Interviewer: The target is an antitoxin Xre/MbcA/ParS-like toxin-binding domain-containing protein from Mycobacteriales, possibly just one domain of it: MRDKGGRVAADDPLSAHRMKLLGEAFTQTQLAKLVGVSPSQTSRWTSGEERPSPSAAPALIDLEHVYARARLVWGSETARIWMESSNAFLAGARPLDVLRTEGPGRVLEALDAEMWGGAA

The starting design is a 66-residue minibinder: SKELKELLNYLKAQSKEYMREFKETGDEKAFYYANYYAFLYVYYKSGGKNSKEQIEFYAFLIEEMQ

Co-folded model of the target and the binder:
Amino acid sequence: MRDKGGRVAADDPLSAHRMKLLGEAFTQTQLAKLVGVSPSQTSRWTSGEERPSPSAAPALIDLEHVYARARLVWGSETARIWMESSNAFLAGARPLDVLRTEGPGRVLEALDAEMWGGAA
Amino acid sequence: SKELKELLNYLKAQSKEYMREFKETGDEKAFYYANYYAFLYVYYKSGGKNSKEQIEFYAFLIEEMQ
Repeated sequence: MRDKGGRVAADDPLSAHRMKLLGEAFTQTQLAKLVGVSPSQTSRWTSGEERPSPSAAPALIDLEHVYARARLVWGSETARIWMESSNAFLAGARPLDVLRTEGPGRVLEALDAEMWGGAA
Repeated sequence: SKELKELLNYLKAQSKEYMREFKETGDEKAFYYANYYAFLYVYYKSGGKNSKEQIEFYAFLIEEMQ
């Protein structure tokens, strides 16, 4: 139970596994910035001392989903670069920016196109 | 070989079906199955050279959610 007054329990039992996967390509400081929390929080998620709050868990989960799909197509470094670079499928937006402002849907569609091609 | 092509087609179809299920329902288990089959596809397409660790990881996650 996370508690700083009127607490909501964080309930992502896979958070440490997600942090391990994302750690292939992102530093703790980068992950903290992407999720909107402190690096000490991401360190505690990694160690298993703490799970993400309900406000942070969706962002971590979405980030891991996008990264996992990118890893189907590329190695860890190239997957990160793809996520940080402007993208024609996304009308010139960067996947990480679309993820933050719109959620994962359009980004996952772009990755499916990379993995399987547009027509099948 | 013919068997390899049939296997790859099966793995691709399974992955796409589970990804469709995930997009429709939000079911995390469907996402892990979609990744499991996609990494199997990559593994067999590469002649067994790539993605073994990822296959094991998603198999583990699927087991944990049973």

Where do they meet?

Designer: On a mostly helical face of the target. The binder's first helix lies against target His65, Arg69, Leu108 and Trp116, with salt bridges to Glu109 and Asp112. Its second covers the target's stretch from His65 to Leu72 and reaches Leu14, Arg18 and Trp116, while its third rests on target His17 and Leu21. All structures and binding outcomes here are computed, not measured.

Interviewer: Each mutant is compared with the incumbent, the best design so far. Does A34W, in the second helix, disrupt association with the target?

Designer: Yes, association is predicted to be severely disrupted. The binder's Ala34 only grazes target Arg69. Tryptophan presses against target Arg69 and Leu108, but the binder's Met19 loses its hold on those same residues. Despite new contacts elsewhere, the bulky ring seems to crowd out a useful neighbour.

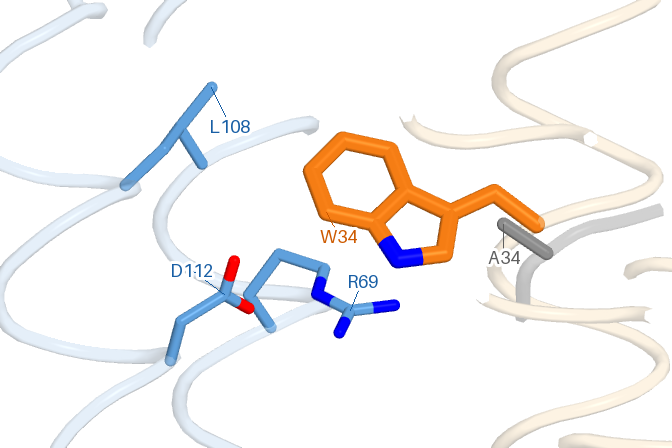
A34W beside target Arg69, Leu108 and Asp112, with the old side chain in gray, the new one in orange and target residues in blue. Each close-up shows one of several predicted models, with close polar atoms joined by dashes; the discussion ignores those that don't recur across predictions.

Interviewer: Does M19F/I55T help or hurt?

Designer: It helps in the prediction, and becomes the incumbent. In the first helix, Phe19 keeps methionine's contacts with target Arg69 and Leu108 and adds Asp112, although the binder's Lys23 loses its salt bridge to that aspartate. Position 55, in the third helix, has no steady target contact either way. A flat ring plausibly suits the leucine and the arginine's long side chain, but the swaps come together, so neither can take the credit alone.

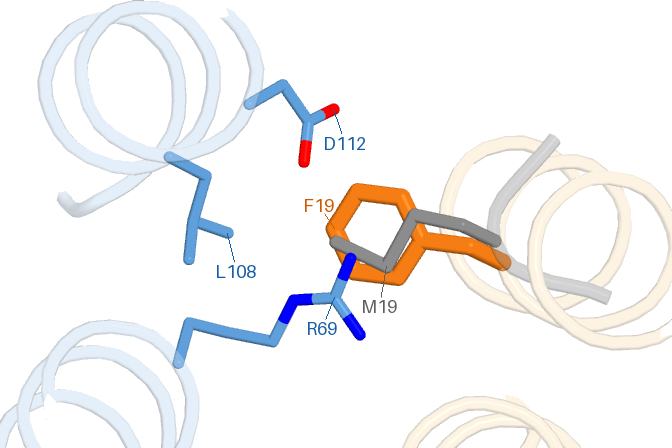
M19F with target Arg69, Leu108 and Asp112.

Interviewer: Rate F22I, in the first helix: helps, hurts, or neutral?

Designer: It hurts badly, by the model. The binder's Phe22 lies against target His65, and with isoleucine there is no reliable placement of the binder. Isoleucine is hydrophobic too, so the ring's shape and reach probably matter.

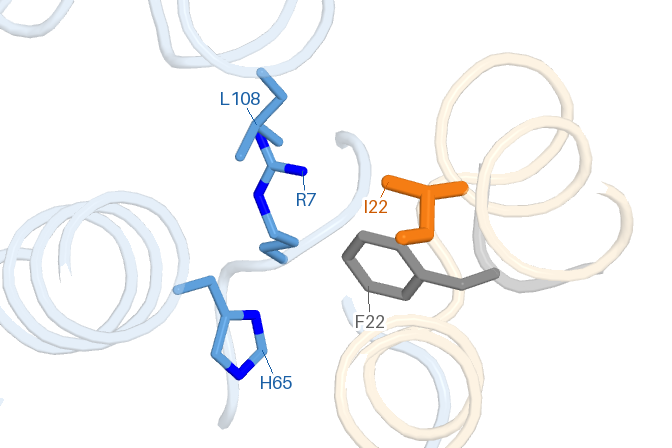
F22I with target Arg7, His65 and Leu108.

Interviewer: Tell me whether K12L/Q54N affects binding.

Designer: It seems to: predicted binding weakens sharply. In the first helix, Leu12 rests on target Trp116 as lysine does. In the third, Gln54 brushes target Arg71, and asparagine brushes both that and target Glu24. These small differences don't explain the drop, and I can't assign it to either swap.

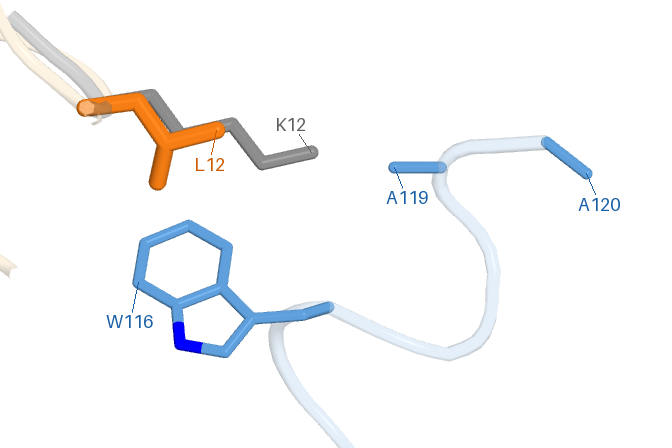
K12L with target Trp116, Ala119 and Ala120.

Interviewer: Does F19V disrupt association?

Designer: Yes, the model has it heavily disrupted, with no trustworthy pose. The binder's Phe19 spans target Arg69, Leu108 and Asp112. Methionine also reaches the arginine and leucine, so short, branched valine probably leaves that space unfilled.

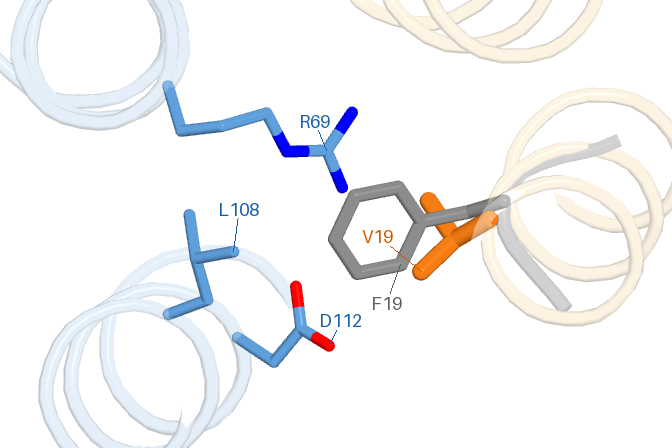
F19V, laid onto the incumbent's pose, with target Arg69, Leu108 and Asp112.

Interviewer: Does M65L, in the binder's tail, help or hurt?

Designer: It is predicted to hurt. The binder's Met65 has no lasting contact with the target, and leucine only skims target Leu14. The contacts offer no clear reason for the loss.

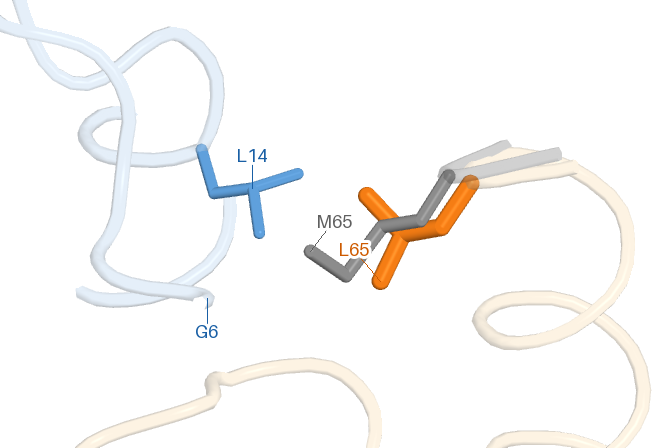
M65L with target Gly6 and Leu14.

Interviewer: How would you rate Y41Q, in the second helix?

Designer: It hurts a great deal in the prediction. The incumbent's Tyr41 packs against target Met115 and Trp116, whereas glutamine holds on to neither. A new hydrogen bond from binder Asn50 to target Arg71 doesn't compensate. That nonpolar patch appears to need a broader, less polar partner.

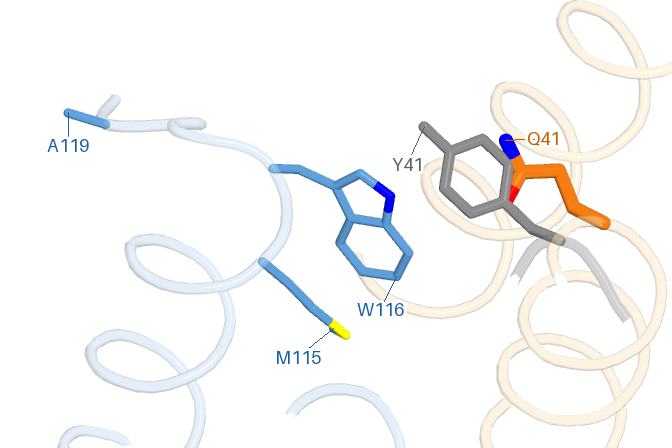
Y41Q with target Met115, Trp116 and Ala119.

Interviewer: Tell me whether K23M, in the first helix, affects binding.

Designer: It seems to: predicted binding improves, and this mutant becomes the incumbent. The binder's Lys23 by now only grazes target Asp112. Methionine settles against target Gly105, Leu108 and Glu109, and the bond from binder Asn50 to target Arg71 appears here too. Meanwhile, binder Glu28 loses both its salt bridge to target Arg18 and its unfavorable closeness to target Glu64, and binder Tyr32 eases off target Leu14. I infer that snug nonpolar packing is worth more here than a poorly engaged charge.

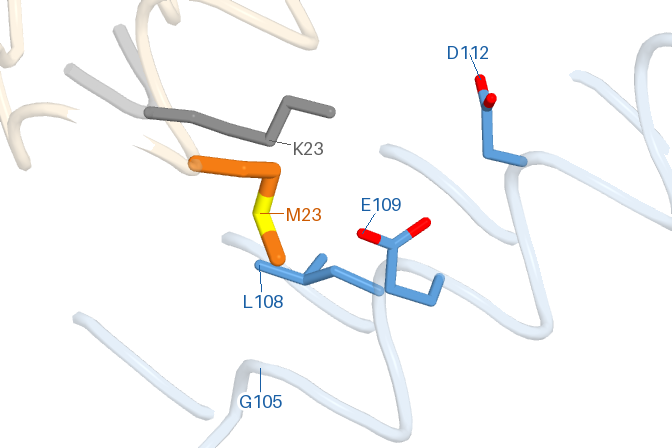
K23M with target Gly105, Leu108, Glu109 and Asp112.

Interviewer: Does Q54F, in the third helix, disrupt association?

Designer: Yes, predicted association suffers greatly. The incumbent's Gln54 just touches target Leu21. Phenylalanine lies against target Leu72 instead, with the binder in a different pose. The ring may not fit the original arrangement, so its new contact is no simple addition.

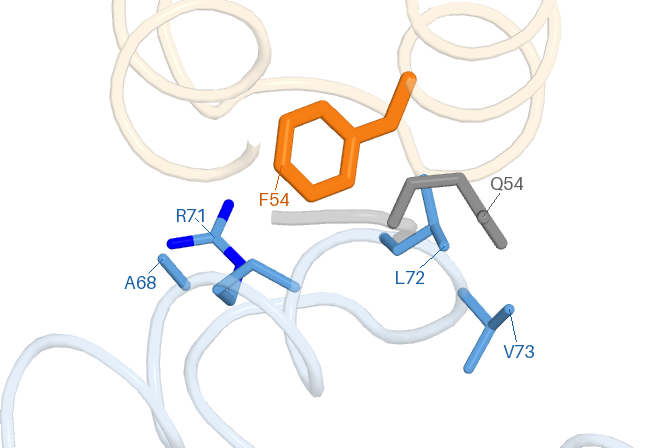
Q54F, with the incumbent laid onto the new pose, beside target Ala68, Arg71, Leu72 and Val73.

Interviewer: Does F57Y, in the same helix, help or hurt?

Designer: It hurts, according to the model. The binder's Phe57 sits on target His17, while tyrosine gives that up and only brushes target Arg71. Binder Glu28 regains its salt bridge to target Arg18, but that isn't enough. The added hydroxyl may be hard to accommodate where the plain ring sits.

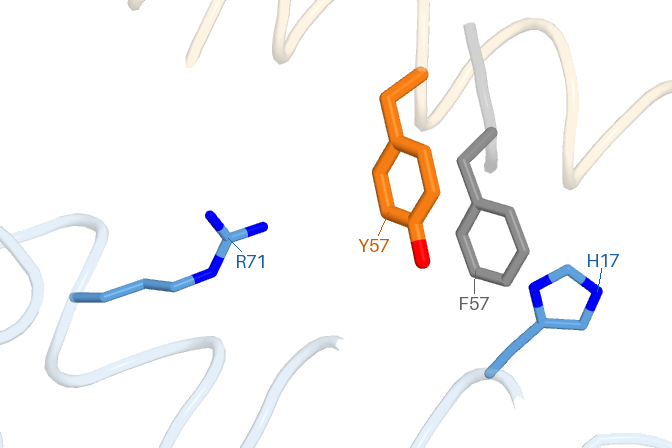
F57Y with target His17 and Arg71.

Interviewer: Rate F31L, in the second helix.

Designer: It is expected to hurt badly. The binder's Phe31 covers target His65 and Arg69. Leucine keeps the histidine but trades the arginine for target Leu108, and the pose shifts. Some new contacts form, but binder Phe19 leaves target Arg69, binder Met23 leaves target Leu108, and binder Ala38 leaves target Leu72. The ring seems to keep both helices properly seated.

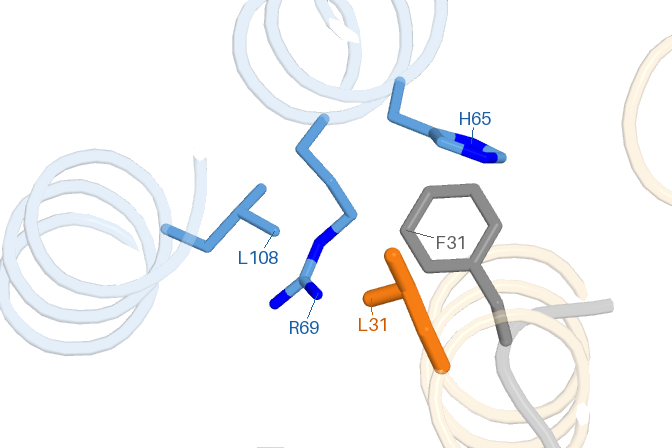
F31L with target His65, Arg69 and Leu108.

Interviewer: Tell me whether Y32F, next door, affects binding.

Designer: It doesn't appear to: predicted binding is about the same, so the incumbent stays. The binder's Tyr32 grazes target Leu14, and phenylalanine packs more fully against it. Binder Glu28 regains its salt bridge to target Arg18 but also nears the like-charged target Glu64. Binder Tyr41 loses target Met115, and binder Asn50 loses its bond to target Arg71. Gains and losses may simply cancel.

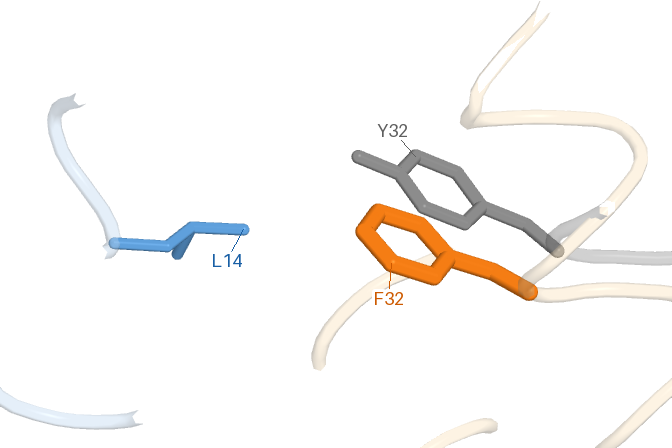
Y32F with target Leu14.

Interviewer: Does N50E/Q54F, both in the third helix, disrupt association?

Designer: Yes, strongly, in the prediction. The binder adopts a different pose. Asn50's hydrogen bond to target Arg71 is gone, and the glutamate only skims target Pro13 rather than pairing with that arginine. Binder position 54 moves from the edge of target Leu21 onto Leu14. Q54F fares very poorly alone, so I can't say what N50E contributes.

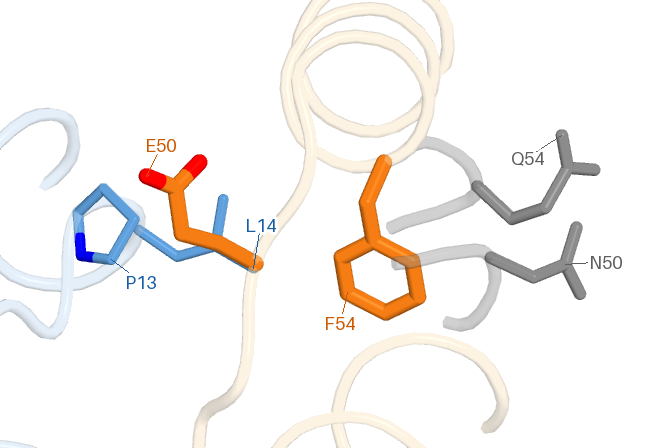
N50E/Q54F, with the incumbent laid onto the new pose, beside target Pro13 and Leu14.

Interviewer: Does N35V/Q54F help or hurt?

Designer: It hurts severely in the model, which finds no dependable pose. The binder's Asn35, in the second helix, hydrogen-bonds to target Arg69, something a valine side chain cannot do. That could add to the damage, but with Q54F present the cost of N35V is unknown.

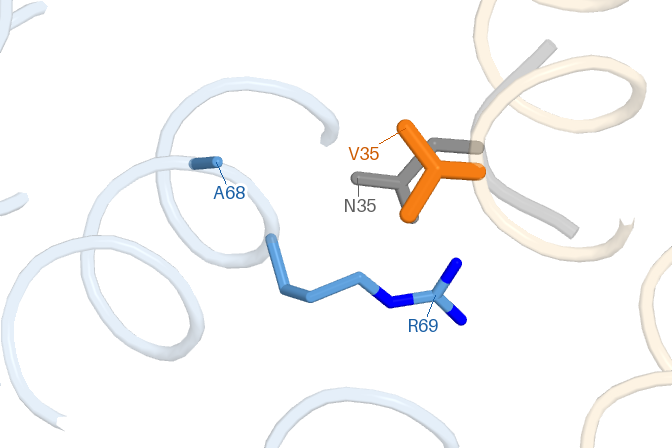
N35V, laid onto the incumbent's pose, with target Ala68 and Arg69.

Interviewer: Rate Q54F/I62V.

Designer: It is predicted to hurt a lot, again with no convincing placement. In the incumbent's third helix, Gln54 lightly meets target Leu21 and Ile62 makes no steady target contact. Q54F is the likelier cause, given its result alone, and trimming position 62 doesn't rescue it.

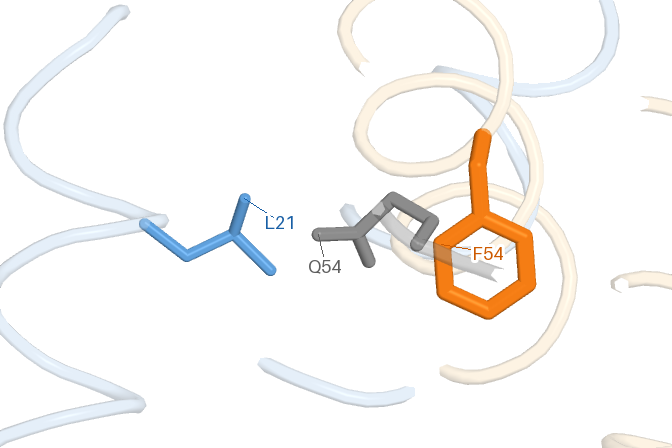
Q54F, laid onto the incumbent's pose, with target Leu21.

Interviewer: Tell me whether L61K, in the third helix, affects binding.

Designer: It seems to: predicted binding weakens greatly, and no pose is credible. The incumbent's Leu61 nestles against target Leu14. Lysine would put a positive charge by that greasy side chain and near target Arg18, which plausibly explains the loss.

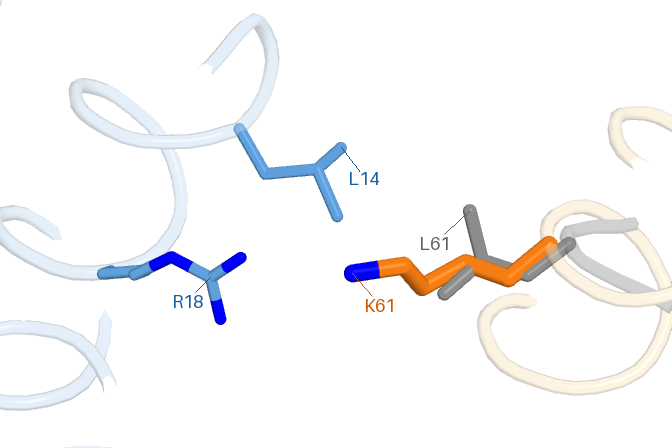
L61K, laid onto the incumbent's pose, with target Leu14 and Arg18.

Interviewer: Which design comes out best overall?

Designer: The one carrying M19F/K23M/I55T, which is predicted to bind far better than the start and has a confidently modelled interface: SKELKELLNYLKAQSKEYFREFMETGDEKAFYYANYYAFLYVYYKSGGKNSKEQTEFYAFLIEEMQ

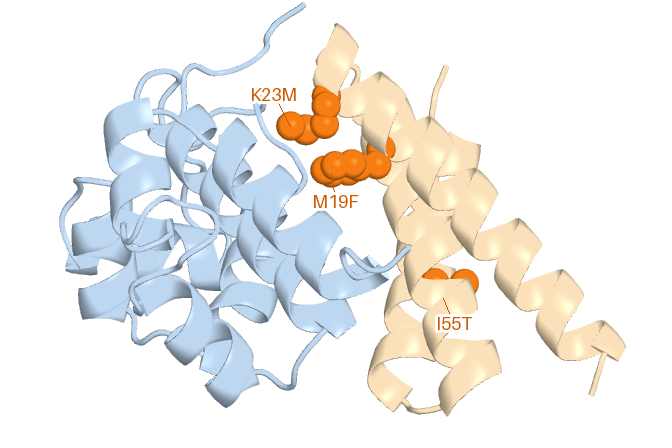
The whole final complex, with the target in pale blue, the binder in pale orange and the side chains that differ from the start as orange spheres.

Interviewer: So what does this target want from a binder?

Designer: The predictions favor aromatic and nonpolar packing across its helices. Around target His65 and Arg69, they favor phenylalanine at binder positions 19, 22 and 31, with methionine workable at 19. At binder position 23, methionine against target Gly105, Leu108 and Glu109 beats lysine. Toward the edges, they favor binder Tyr41 on target Met115 and Trp116, binder Phe57 on target His17, and binder Leu61 on target Leu14. Binder position 32 accepts tyrosine or phenylalanine.

The best model also has hydrogen bonds from binder Glu28, Asn35 and Asn50 to target His65, Arg69 and Arg71, respectively. Binder Lys12 and Lys16 rest on target Trp116, and binder Ala38 and Phe39 on target Leu72. None of these binder residues is swapped alone, so their individual worth is uncertain.

On the binder, the predictions argue against replacing the central rings with smaller branched side chains, adding bulky rings at 34 or 54, or putting glutamine at 41, a hydroxyl at 57, a positive charge at 61 or leucine at 65. A new contact appears to be of little use if it unseats those already there.